Researcher: The target is a SUKH-4 family immunity protein from Micromonospora.

Target sequence: MIEDLVHGVSFRTTPMMYRLAYFDDEDEAFHHAWDYGALPDTGEVREWGRQNRFVNSTVNHWLCSLHLVGTWLTHSTVIDRWDEDAEAEDQALAEIDDLLDRIGAIDPAAIGDGAHETQFWPAALGRWLY

Starting minibinder: MKYTREELLEIIFYLFVSAMVFIFSQYSDNFEEDAEYFASFFEDEEMRELFLEVHEELSKIDLSSPEGREEFMEILKDFYQDLLNR

Predicted structure:
């Protein structure tokens, strides 16, 4: 995975985007599902594949959003227990709402109206639990 | 789809590394100004200082060589571990 990413530093330039990252596994289902790219004209980062969603306004905003999410994943005491009872689930959902608020403070476009069909972060954070 | 915490952290690390690689490959010639901009998003002064130090180390690496790419990845791995332990 990391070696593939480093070899991908040259980024394949297409008329549509610079490919930043992709998911790949032995059975190829994962690879065909998600790519991340930056649009050359606007600099915006998008998810590409089965879904095409807005991620962040720039790679800079993306890096900061990834840091916030990684920090949450490291420090949350409820993410592993969200399905044990309603209180744990409620706390996990509140933590996600707070995380989305923080991402929106950095990059309001990343949140938009929160629509899961168009906005990556709202869709991904909920889906990762469920 | 449901992921474990560990699986999600691996995904986030991969994406974080890809963002850093892109930044260094596309912005590297003028990145001192951009490094201060990135650092301003970290609320913790220790994390801002660590990021700037890591950025300085990474900016010196020749990514066209396998040895450079390996060193780059090791530095990023160490930085990511520090980030997780803040």

Modeller: Every structure and outcome here is a computed prediction, with nothing measured in a lab.

Researcher: The first round is L15M, in the binder's first helix. What happens?

Modeller: Predicted affinity is about the same. Methionine touches the same target residues as leucine, Phe23, Tyr36, Trp62 and Leu66, so this largely aromatic patch seems to accept either hydrophobic side chain.

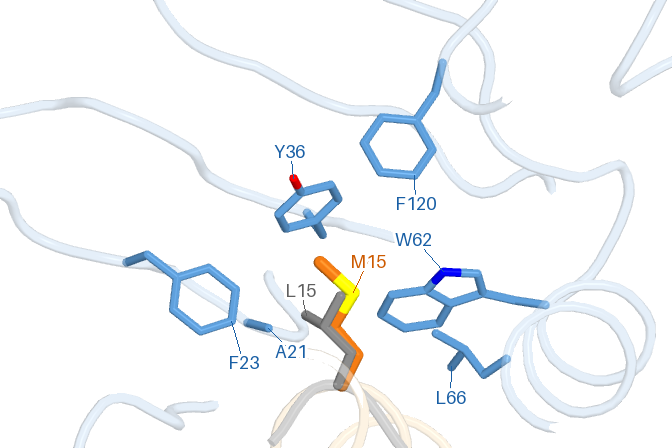
L15M, with the old side chain gray, the new one orange and target residues blue, including Phe23, Tyr36, Trp62 and Leu66. These views use one predicted model apiece and draw its polar contacts as dashes; a bond that most other predictions lack is treated as absent in the text.

Researcher: And S25D, further along that helix?

Modeller: It makes little difference to predicted binding. Serine only grazes target Phe11, and aspartate only grazes Val9, so the position is probably too peripheral for the charge to matter.

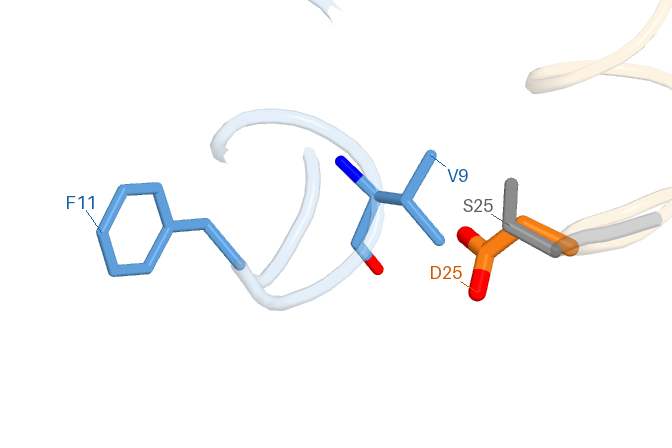
S25D beside target Val9 and Phe11.

Researcher: What about L84I, in helix 4?

Modeller: Predicted affinity holds steady. Leucine rests against target Thr74, while isoleucine meets Gly70 and makes a backbone hydrogen bond to His75, apparently an even trade.

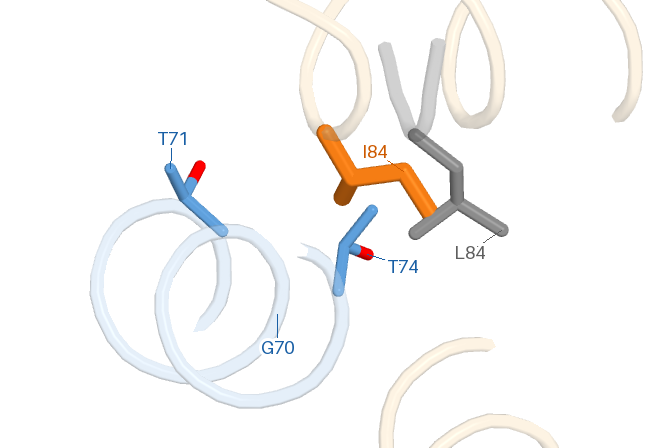
L84I with target Gly70, Thr71 and Thr74.

Researcher: How does K2Q/I12P fare?

Modeller: Predicted affinity decreases sharply. In the parent sequence, Lys2 in the opening loop touches target Trp82 and forms a salt bridge with Asp83, while binder Ile12 sits against target Leu66, Val69 and Trp128. The variant cannot be placed reliably. Proline may disrupt helix 1, but this round cannot separate the two changes.

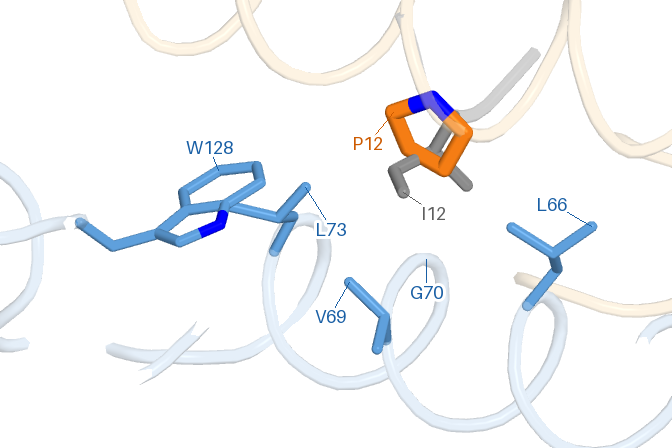
I12P among target Leu66, Val69, Leu73 and Trp128.

Researcher: What about Y14K/F22Y, both in helix 1?

Modeller: Predicted affinity stays level. Tyr14 contacts target Leu5, Ala21 and Phe23 and hydrogen bonds to the backbone of Tyr22, whereas lysine merely brushes Phe23. Tyrosine at 22 keeps phenylalanine's contacts with target Phe11, Leu20 and Val59 and adds Tyr18 and Ala38. A gain there may offset a loss at 14.

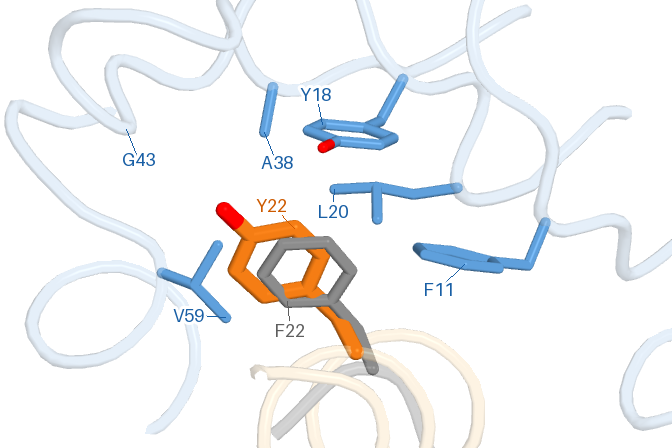
F22Y with target Phe11, Tyr18, Leu20, Ala38 and Val59.

Researcher: What does L8R do in the same helix?

Modeller: It is predicted to impair binding. Arginine keeps leucine's contacts with target Leu73 and Trp128, but binder Tyr3 no longer rests on target Trp128, and binder Tyr37 loses target Asn60. A charge probably suits this hydrophobic spot poorly.

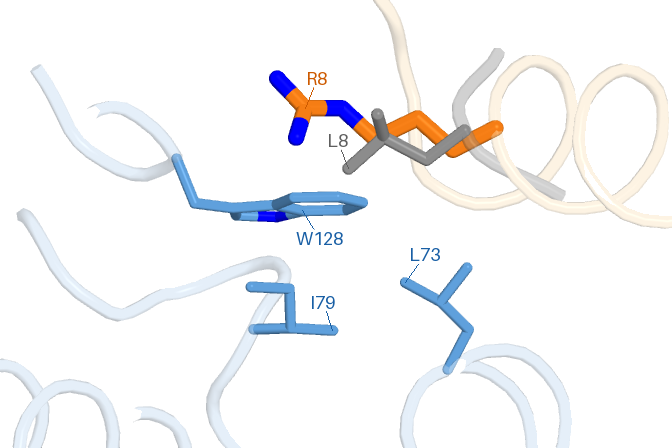
L8R near target Leu73, Ile79 and Trp128.

Researcher: And M1V/F16L?

Modeller: Predicted affinity is lower. Either residue at the binder's tip only brushes target Arg127, Trp128 and Tyr130. In helix 1, Phe16 contacts target Leu63, whereas leucine contacts Leu66. Losing the aromatic ring is a plausible cause, though neither change is tested alone.

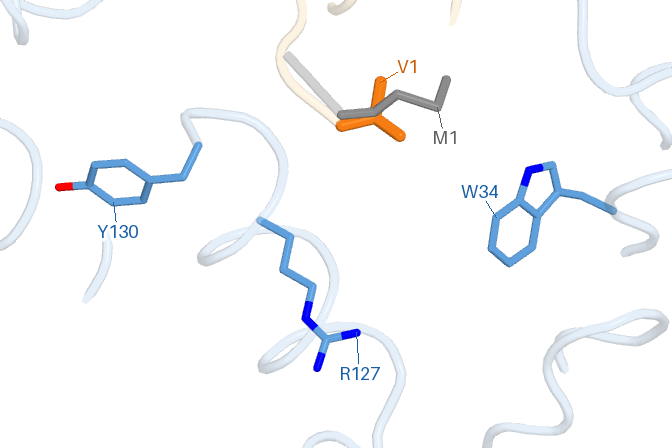
M1V near target Trp34, Arg127 and Tyr130.

Researcher: What comes of M1H/I12V?

Modeller: Predicted binding is essentially unchanged. Position 1 stays marginal, now skimming target Phe30. Valine at 12 keeps target Leu66 and Trp128 but gives up Val69, so a smaller hydrophobic residue seems tolerable in this pairing.

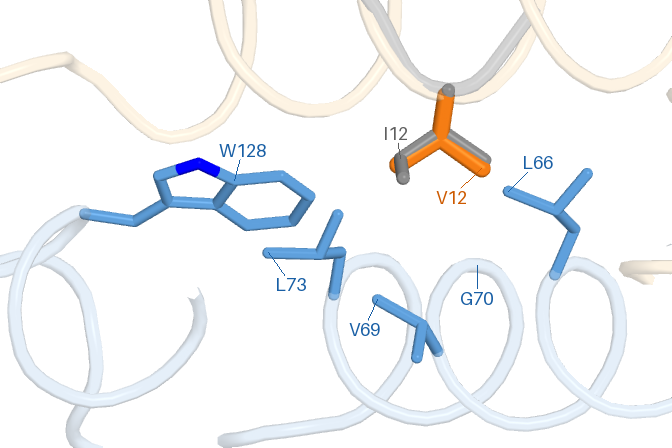
I12V among target Leu66, Val69, Leu73 and Trp128.

Researcher: How about F22P?

Modeller: That is expected to hurt. The binder's ring spans target Phe11, Leu20 and Val59, while proline reaches only Leu20. Proline also lacks the backbone hydrogen that a helix relies on, so lost packing and helix strain may both contribute.

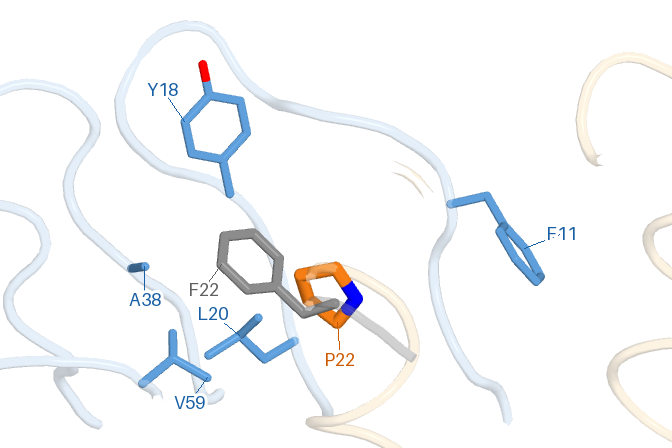
F22P with target Phe11, Tyr18, Leu20 and Val59.

Researcher: And the combination K2L/F22P?

Modeller: Predicted affinity is again lower than for the parent sequence. Leucine at 2 exchanges target Trp82 and the Asp83 salt bridge for Tyr130, and proline still meets only Leu20. Since F22P hurts alone, it is the likely cause here too.

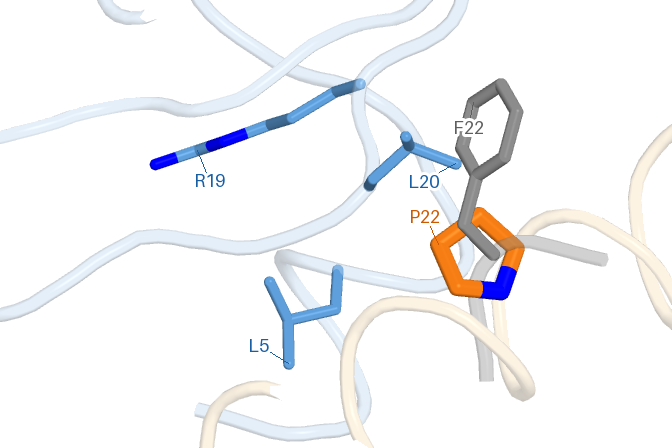
F22P, with the old binder laid onto the new pose, near target Leu5, Arg19 and Leu20.

Researcher: What happens with R5N, early in helix 1?

Modeller: Predicted affinity decreases greatly. Binder Arg5 hydrogen bonds to the backbone of target Leu73 and Ser76, lies against Ile79 and Asp80, and forms a salt bridge with Asp80. With asparagine, no dependable binding arrangement emerges. A short, neutral side chain presumably cannot replace arginine's reach and charge.

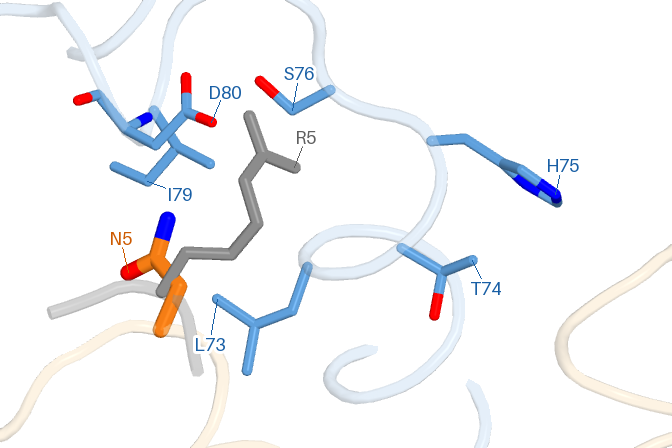
R5N with target Leu73, Ser76, Ile79 and Asp80.

Researcher: What does L8Q/L15V give?

Modeller: It is predicted to impair binding severely. In the parent sequence, Leu8 covers target Leu73 and Trp128, and binder Leu15 fills the patch around target Trp62. The variant's position is too uncertain to assign contacts. Polarity at 8 and a shorter, less helix-friendly residue at 15 could each be responsible.

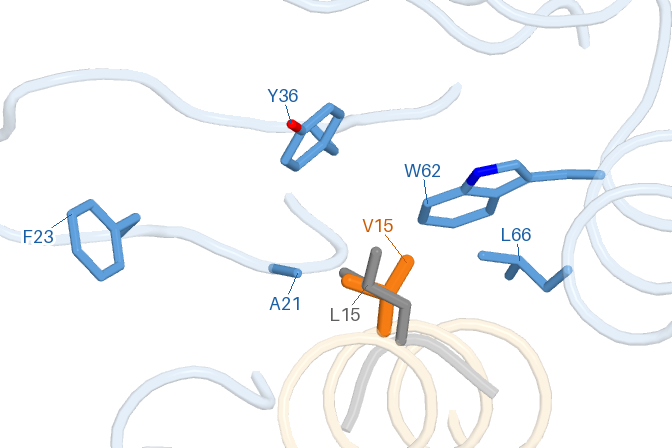
L15V among target Phe23, Tyr36, Trp62 and Leu66.

Researcher: And F51R, in helix 3?

Modeller: Predicted affinity increases greatly, and this variant replaces the starting design as the parent sequence. Phenylalanine only skims target Leu63, and arginine has no lasting target contact, but the binder shifts its pose. Binder Phe16 gains target His67, and binder Ile23 gains target Asn60 and Leu63, while binder Met20, Tyr37 and Phe42 lose their contacts in that area. The benefit looks indirect, as the arginine's own contacts do not explain it.

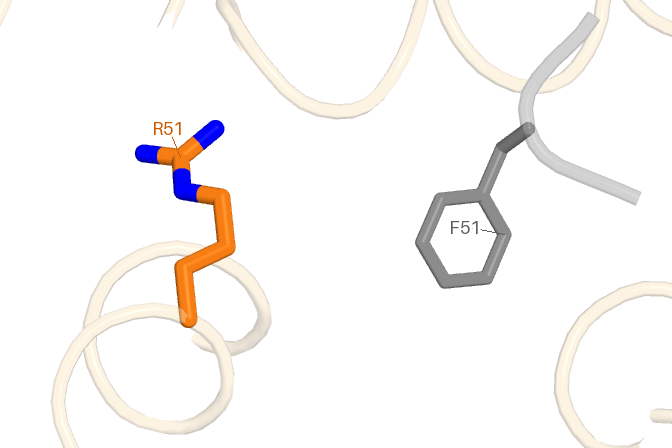
F51R, with the old binder laid onto the new pose and no target residue close enough to draw.

Researcher: How does I12V/D34F compare with that parent sequence?

Modeller: Predicted affinity is lower. Binder Ile12 now touches target Leu66, Val69, Leu73 and Trp128, and valine retains only Leu66 and Leu73. Position 34, in helix 2, makes no stable target contact with either side chain. Thinner packing might matter, but I12V is tolerated in its earlier pairing, so D34F is also a suspect.

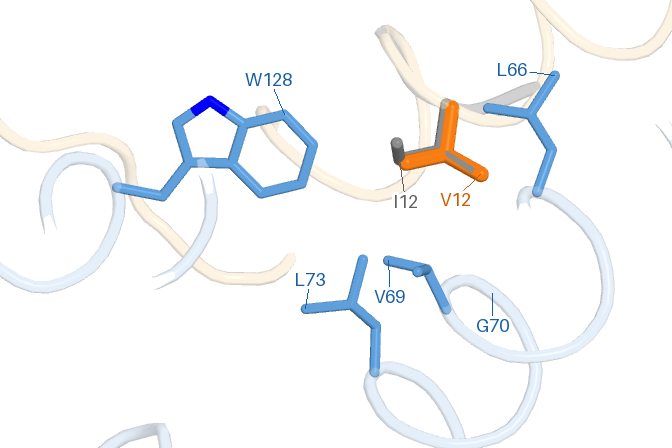
I12V beside target Leu66, Val69, Leu73 and Trp128.

Researcher: What about L8Y/Y14M?

Modeller: The pair is predicted to improve binding, and both changes join F51R in the parent sequence. Tyrosine at 8 keeps target Leu73 and Trp128, offering them a broad, uncharged ring. Binder Tyr14 only grazes target Ala21 and Tyr22 in this pose, whereas methionine settles against Glu3 and Val6. Binder Met1 also gains a backbone hydrogen bond with target Leu129. Better packing is plausible, but neither change can be credited alone.

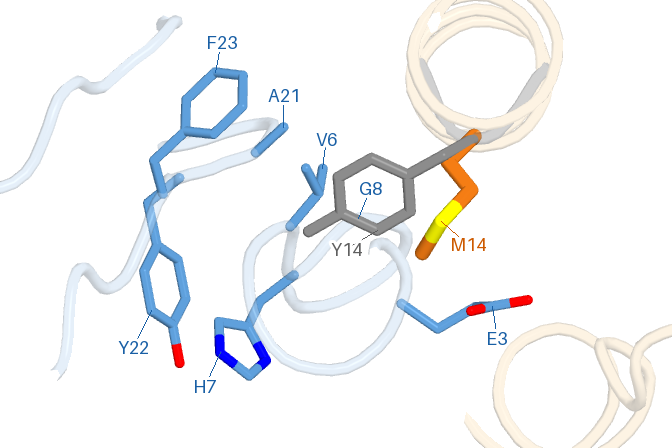
Y14M with target Glu3, Val6, Ala21 and Tyr22.

Researcher: And D34F by itself?

Modeller: Predicted affinity is much lower. Neither side chain holds on to the target, so the cause is unclear, though replacing a charge with a bulky ring may disturb the binder's own structure. Elsewhere, binder His55 loses its hydrogen bond and packing with target His67, binder Phe16 loses target Leu66, and binder Glu6 approaches the like charge of target Asp80.

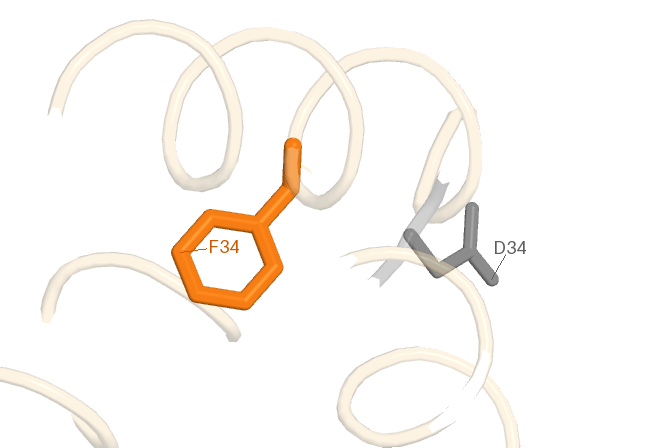
D34F, with the old binder laid onto the new pose and no target residue near enough to show.

Researcher: What does E10K do in helix 1?

Modeller: Predicted affinity hardly moves, so the parent sequence stays. Glutamate lies near the like charge of target Glu3, while lysine forms a salt bridge with it and touches Ile2. That looks favorable, but binder Phe16 loses target Leu66, and binder Val21 and Ala35 lose target Phe11, which may cancel the gain.

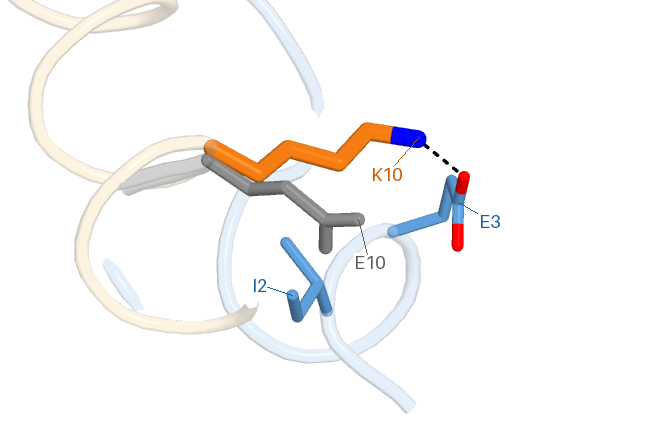
E10K beside target Ile2 and Glu3.

Researcher: Which design is best overall?

Modeller: The one carrying L8Y/Y14M/F51R, whose predicted affinity is far higher than at the start and whose interface is modelled with confidence.

Final sequence: MKYTREEYLEIIFMLFVSAMVFIFSQYSDNFEEDAEYFASFFEDEEMRELRLEVHEELSKIDLSSPEGREEFMEILKDFYQDLLNR

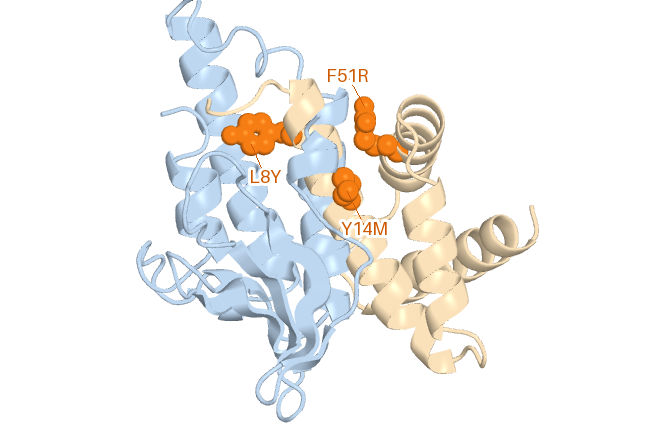
The final complex, with the target pale blue, the binder pale orange and the L8Y/Y14M/F51R side chains as orange spheres.

Researcher: So what does this target want from a binder?

Modeller: The predictions favor a mostly hydrophobic helix 1, anchored by Arg5 reaching target Asp80 and the nearby backbone. Binder position 8 suits leucine or tyrosine against target Leu73 and Trp128. Positions 12 and 15 suit aliphatic side chains around target Leu66, and position 22 an aromatic ring against target Phe11, Leu20 and Val59. In the final pose, binder Met14 meets target Glu3 and Val6, binder Phe16 and Ile23 cover target Leu63, and binder His55 hydrogen bonds to target His67.

Away from direct contact, the predictions favor arginine at binder position 51 and aspartate at 34 over phenylalanine at either. They argue against proline in helix 1, asparagine in place of Arg5, and a positive charge at position 8.